# Designing a minibinder against a DUF4142 protein

The target is a DUF4142 domain-containing protein from Plastoroseomonas hellenica: MALSAGAFSMQSSELAKTRATSPALKQFAELESEEQRAVMQALQIVGVPLPSAVQLPAEKAEMLRRLQAASGAEFDRMYLAGQVAGHQELLQLHIAAAGNSPTPGERAISTVAVPAIRSHMAWLQGVQAQMRG

The starting binder has 63 residues: MSEKKKKLMKFIDKQMKRLYDYYMSNDDDEDFDFSDDEYLEIYQELAQLVKEFAEEEEEAEAQ

Computed backbone of the complex, before any changes:
Amino acid sequence: MALSAGAFSMQSSELAKTRATSPALKQFAELESEEQRAVMQALQIVGVPLPSAVQLPAEKAEMLRRLQAASGAEFDRMYLAGQVAGHQELLQLHIAAAGNSPTPGERAISTVAVPAIRSHMAWLQGVQAQMRG
Amino acid sequence: MSEKKKKLMKFIDKQMKRLYDYYMSNDDDEDFDFSDDEYLEIYQELAQLVKEFAEEEEEAEAQ
Repeated sequence: MALSAGAFSMQSSELAKTRATSPALKQFAELESEEQRAVMQALQIVGVPLPSAVQLPAEKAEMLRRLQAASGAEFDRMYLAGQVAGHQELLQLHIAAAGNSPTPGERAISTVAVPAIRSHMAWLQGVQAQMRG
Repeated sequence: MSEKKKKLMKFIDKQMKRLYDYYMSNDDDEDFDFSDDEYLEIYQELAQLVKEFAEEEEEAEAQ
């Protein structure tokens, strides 16, 4: 379940690199796709079992399909909304792993991921405010 | 030390540098200041966790 939120964020960010019209969202997408890929690679290094293929649950797969069909400002709004919700989910999962994982390597990865996610959430709130105003 | 430890440290160093750069870049918002004390506390915790990880890897390799 934690991996589906990260996979959705990474895949939707790959789309946004070219499809978003907001320069701020394009910049965010570059950072987010790189960071989620790096987190997944680090988890693999420390022995956290990853599924051989991360397949999105139906809800997230539908959200991604709607993004693929959207364009312009509608794409930007849908991408931003998905990232806000996804980061709230990721934050909870990493806080739990940082405190509770029996694996020191996973605790380390999540310990640094928590403040990174908080900085991304602050960035997304700023973009959201800009788009509303 | 193990190749895995080196890779984990590289990941951590990169992430911590991004955090530092982000918080220093937001100097016109005093509410988001990232103090040197907070940075050091997180880094020290991460260093301890990486040490524990490396010790587990060394025990596994000895088998």

The site is helical and largely nonpolar. The binder's first helix lies across target A38, V39, A42, I45, V46, I109 and V112, while its second covers P104, R107, A108 and T111. Every complex here is a computed model, so structures and binding outcomes are predictions, not measurements.

## The first helix

Briefly: what do Q to E at position 15, R to K at 18, Y to F at 22 and D to N at 31 do to predicted binding? They improve it, making this mutant the best design so far. Binder K18 forms a salt bridge with target E35, where R18 paired with E34. F22 still rests on target S119, though without tyrosine's hydrogen bond to its backbone. E15 keeps the contact with target V112 but brings a like charge near E35, which K18 may offset. Position 31 has no steady contact either way. All four changes carry forward, and none can be credited alone.

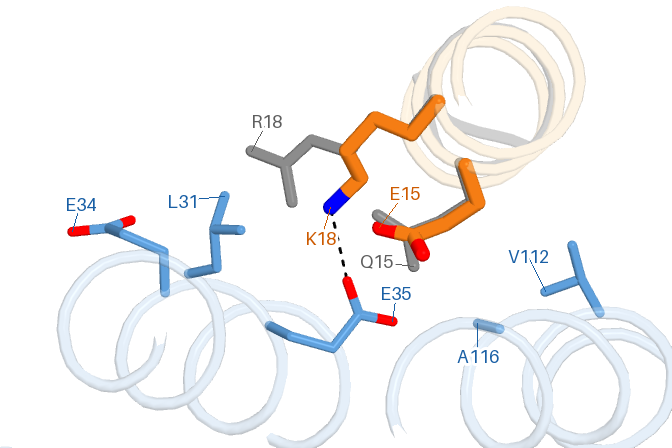
Q to E at 15 and R to K at 18 near target E34, E35 and V112, with old side chains gray, new ones orange and target residues blue. Only one of the repeated predictions is pictured each time, with dashes for its possible hydrogen bonds; a bond that most other predictions lack is treated as absent in the text.

Which direction does predicted affinity move with K to F at position 4, L to Y at 8, M to R at 16 and L to W at 19? Steeply downward, and no reliable complex emerges. The original residues touch nonpolar target side chains: K4 meets I45, L8 meets V46 and I109, M16 meets V112, and L19 meets P115 and A116. Three aromatic rings and a new charge may be more than this surface can accommodate.

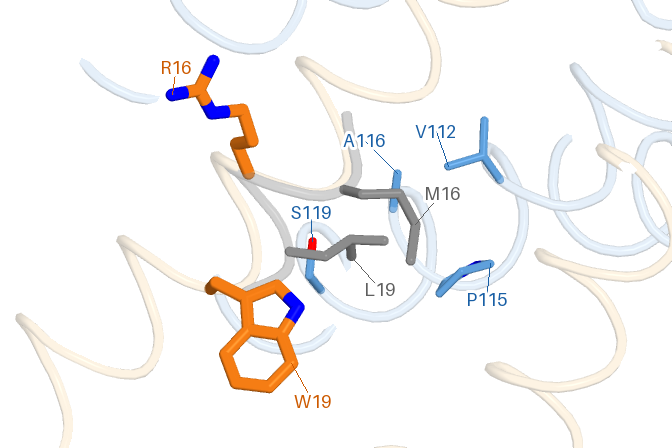
L to W at 19 and M to R at 16, overlaid on the earlier pose near target V112, P115 and A116.

## The second helix

Does L to A at position 46 make this a better binder? Yes, the prediction says it does. Binder L46 sits against target A108, T111 and V112, which alanine only grazes. Yet binder I12 now reaches target A108 and V112, and binder I42 reaches P115, although L19 loses A116. The leucine may have been propping the surfaces apart, so that trimming it lets other side chains settle in. This mutant becomes the best design so far.

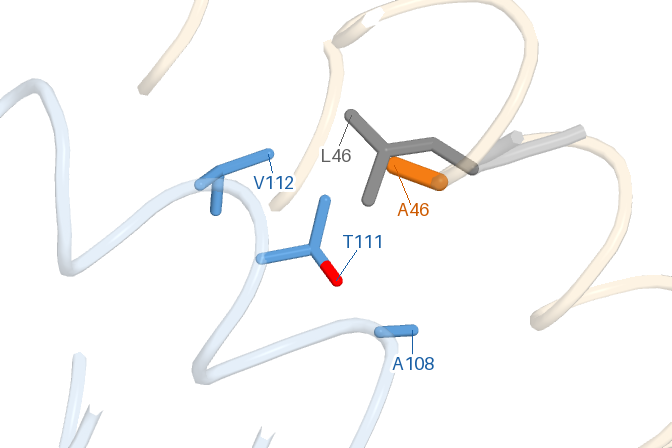
L to A at 46 beside target A108, T111 and V112.

Briefly: E to A at position 41 and predicted binding? Essentially no effect. Neither side chain makes steady contact with the target, which probably explains why the charge is dispensable. The best design so far keeps E41.

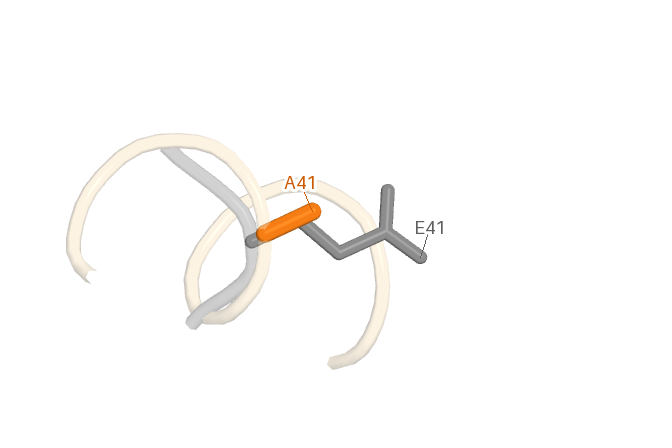
E to A at 41, with no target residue close enough to draw.

## The nonpolar center and its borders

Where does predicted affinity go with F to I at position 11, I to W at 12, E to D at 15 and L to I at 19? Far downward, leaving no dependable pose. In the best design so far, F11 spans target A38, V39, A42, I109 and V112, while I12 and E15 also meet V112 and L19 meets P115. Isoleucine may underfill the space at 11 and tryptophan overfill that at 12. Aspartate also suits helices less well than glutamate, so there are several suspects.

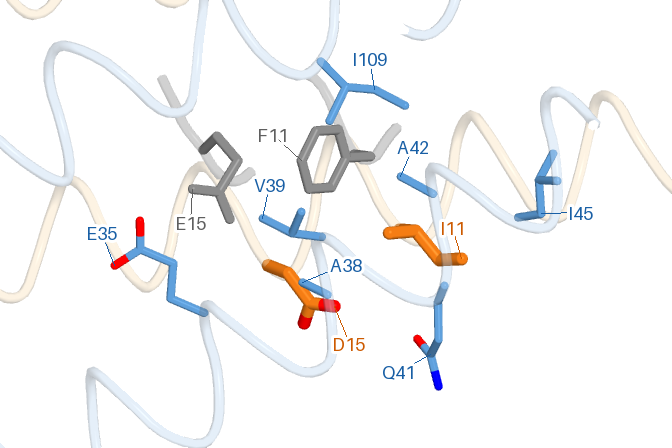
F to I at 11 and E to D at 15 near target E35, A38, V39, A42 and I109.

Do K to D at position 4, K to T at 7, F to Q at 32 and E to F at 56 make a better binder? No, a worse one, by prediction. Binder positions 4 and 7 still touch target I45. But in the best design so far, F32 in the loop lies on target R118 and S119, and E56 on P104, and neither replacement holds a steady contact. Losing both footholds plausibly contributes.

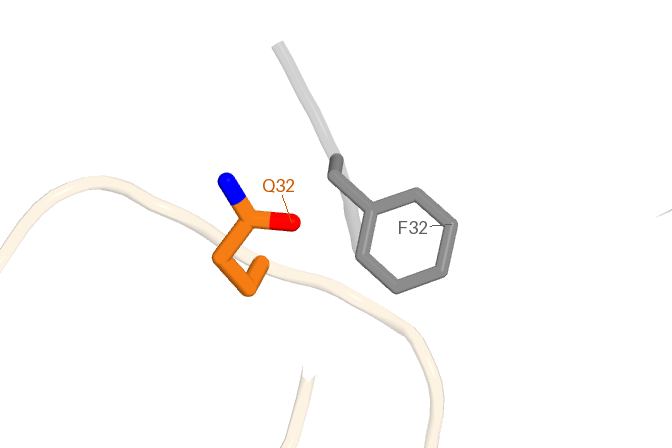
F to Q at 32, with the old binder overlaid on the new pose and no target residue close enough to draw.

Briefly: how is predicted binding affected by E to Y at position 15, F to H at 22, F to S at 32 and E to I at 56? It is badly impaired. Locally, much looks attractive: Y15 replaces a like-charge encounter with a hydrogen bond to target E35 and adds V39 and A116, H22 hydrogen-bonds to S119 and touches W123, and I56 retains P104. However, S32 gives up the loop's hold on target R118 and S119. Binder F11 also loses V112, I12 loses A108, and K18 loses its salt bridge. The new contacts apparently cannot make up for the disturbed ones.

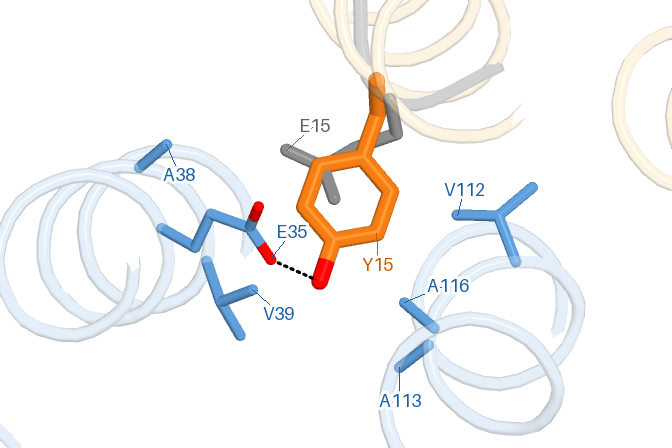
E to Y at 15 near target E35, V39, V112 and A116.

Which way does predicted affinity move with L to F at position 8, I to L at 12, K to R at 18 and E to Q at 52? Sharply downward, with no trustworthy placement on the target. These sound like gentle changes, but binder L8 fits against target V46 and I109, and I12 against A108 and V112, where shape may matter as much as oiliness. Q52 also lacks the charge that pairs E52 with target R107. Arginine at 18 made a salt bridge in the starting design, so it seems a less likely cause.

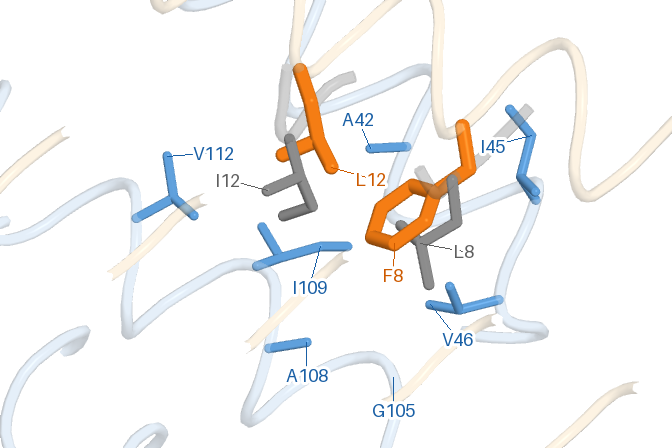
L to F at 8 and I to L at 12 near target V46, A108, I109 and V112.

Does E to T at position 52 alone make a better binder? No, it is predicted to be no different. Threonine keeps the contact with target P104 but loses the salt bridge to R107, while binder I42 picks up target T111. That bridge appears expendable, perhaps because it competes with water. E52 stays.

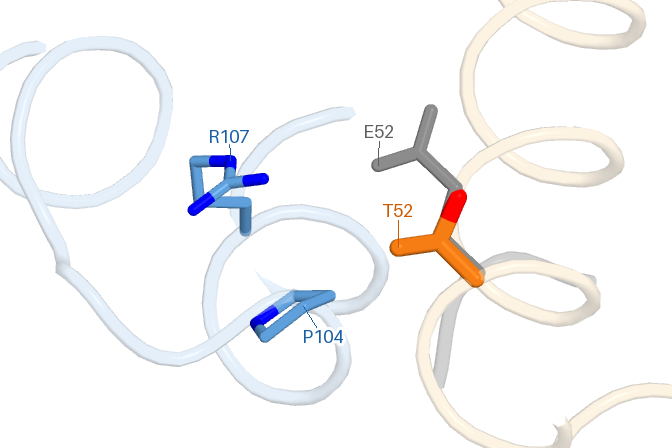
E to T at 52 beside target P104 and R107.

Briefly: I to V at position 12 and predicted binding? No real effect. Valine, one carbon shorter, loses target A108 and only brushes V112. A little empty space seems tolerable here, but with nothing gained, I12 stays.

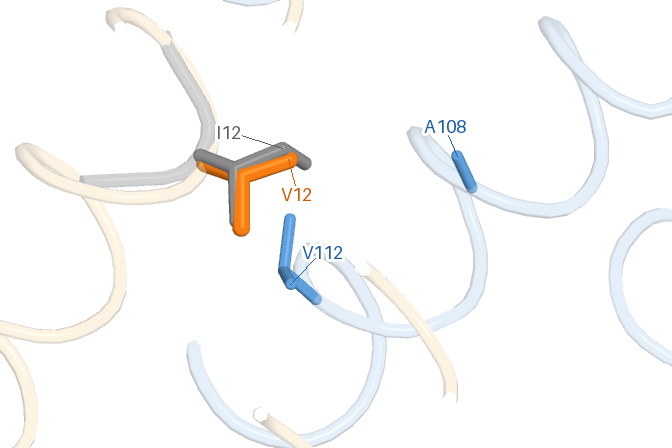
I to V at 12 beside target A108 and V112.

## The surface around target A108 and T111

Which direction does predicted affinity move with A to R at position 46? A long way downward, and the model finds no convincing pose. Alanine just skims target A108, T111 and V112. Arginine would force a long, charged side chain into a place where even leucine seems too large, with no acidic partner among those three residues. This time a single change is responsible, and it is dropped.

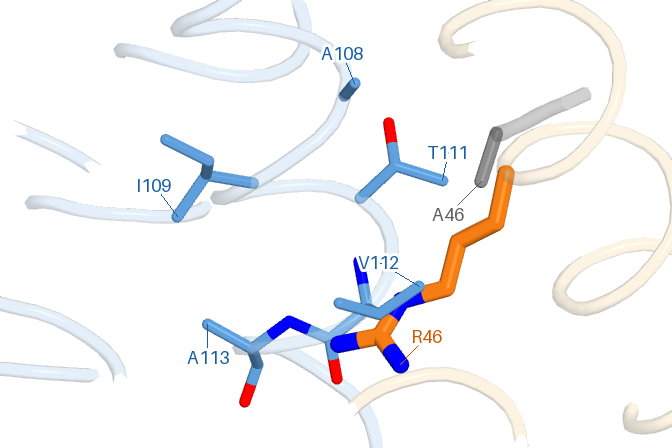
A to R at 46, overlaid on the earlier pose near target A108, T111 and V112.

Do I to V at position 12, N to P at 31, E to R at 45 and L to D at 49 make a better binder? No, about the same in the prediction. V12 again only skims target V112. P31 loses the contact with target A122 that N31 makes in the best design so far, and R45 grazes A98 and T111 where E45 rested on T111. D49 gives up target P104 but keeps R107 and A108, adding a salt bridge to R107. Gains and losses may cancel, and the mutant is not kept.

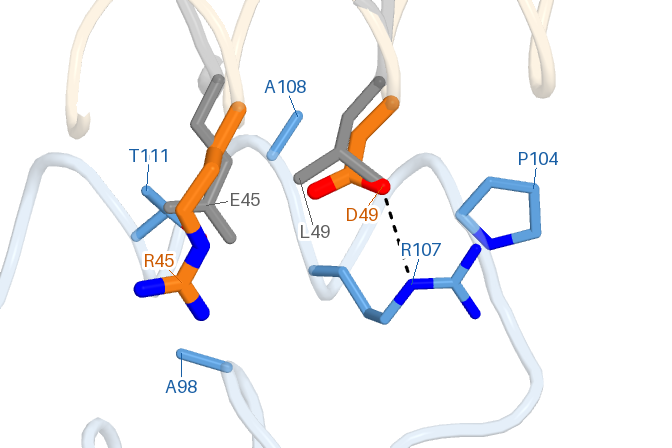
L to D at 49 and E to R at 45 near target A98, P104, R107 and T111.

## Aromatic contacts and their neighbors

Briefly: what happens to predicted binding with F to Y at position 11, N to D at 31, E to D at 45 and F to T at 53? It is impaired. Y11 keeps phenylalanine's partners, but puts a hydroxyl among nonpolar groups. D31 loses target A122, and D45 scarcely reaches T111. T53 hydrogen-bonds to the backbone of target G105 but gives up V46 and P104, while binder K14 gains a salt bridge with target E34. The added polar contacts seem insufficient to pay for poorer packing.

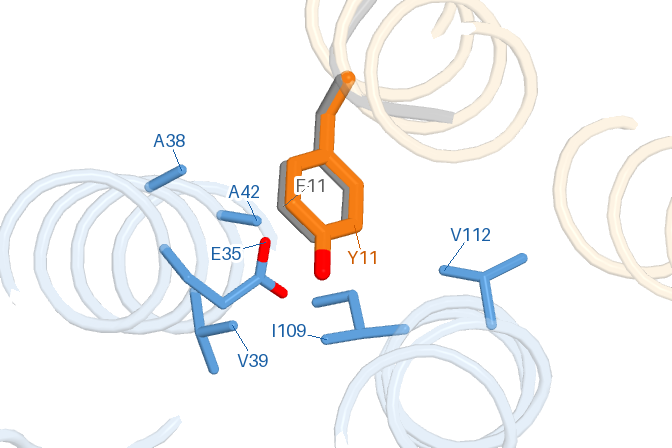
F to Y at 11 near target A38, V39, A42, I109 and V112.

Where does predicted affinity go with K to E at position 4, K to P at 18, L to M at 49 and F to M at 53? Far downward, with no credible complex. Proline cannot keep K18's salt bridge to target E35, and it tends to break helices. The methionines replace side chains that both rest on target P104, and E4 reverses a charge beside target I45. Proline is a natural suspect, though it is not tested alone.

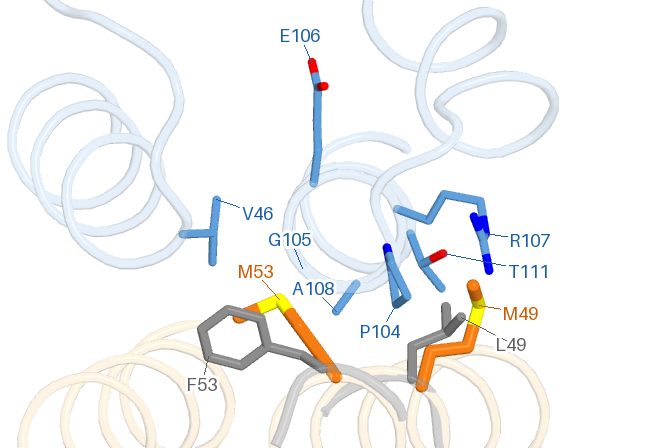
F to M at 53 and L to M at 49, overlaid on the earlier pose near target V46, P104, R107 and A108.

Does F to L at position 22 make a better binder? No, the predicted binding is much the same. Leucine trades phenylalanine's contact with target S119 for one with W123, suggesting that this edge of the site needs no aromatic ring. F22 stays.

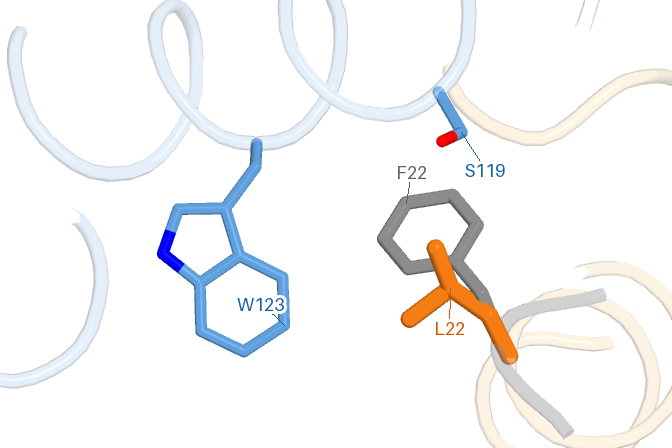
F to L at 22 beside target S119 and W123.

Briefly: A to S at position 46 and predicted binding? No appreciable effect, so alanine stays. Serine, like alanine, makes only glancing contact with target A108, T111 and V112. Set beside leucine and arginine, this suggests that small size matters more here than strict nonpolarity.

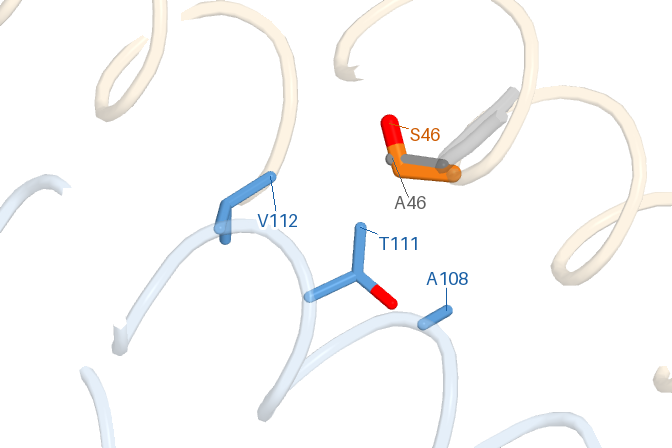
A to S at 46 beside target A108, T111 and V112.

## What this target wants

The best design overall carries E15, K18, F22, N31 and A46. It has a confidently modeled interface and is predicted to bind better than the start: MSEKKKKLMKFIDKEMKKLYDFYMSNDDDENFDFSDDEYLEIYQEAAQLVKEFAEEEEEAEAQ

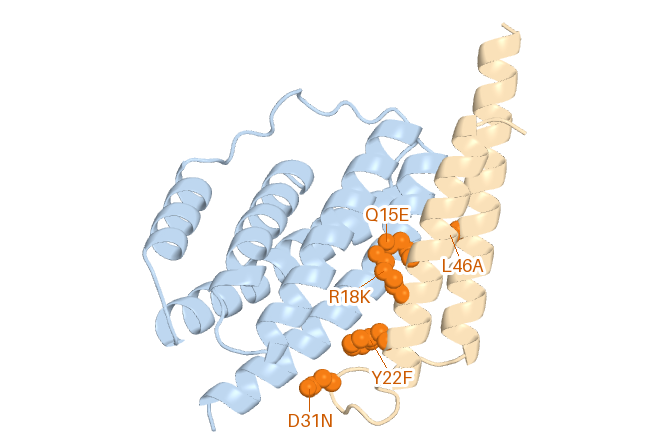
The final complex, with the target pale blue, the binder pale orange and side chains that differ from the start as orange spheres.

The predictions favor a close nonpolar fit around target V112. Binder F11 makes the broadest contact, supported by L8, I12, M16 and L19, with F53 on target V46, P104 and G105 and F32 on R118 and S119. Keeping these is the safer course, although only position 12 is tested alone, and it accepts valine. The clearest preference is for a small side chain, alanine or serine, at binder position 46.

The edges are more forgiving. Binder position 22 takes phenylalanine or leucine, and 41 and 52 need no charge. K18 pairs with target E35, but its individual worth is unknown. The predictions argue against bulk or a long, charged side chain at 46 and, less directly, against crowding the first helix with large rings, placing proline within it, or trading nonpolar packing for extra hydrogen bonds.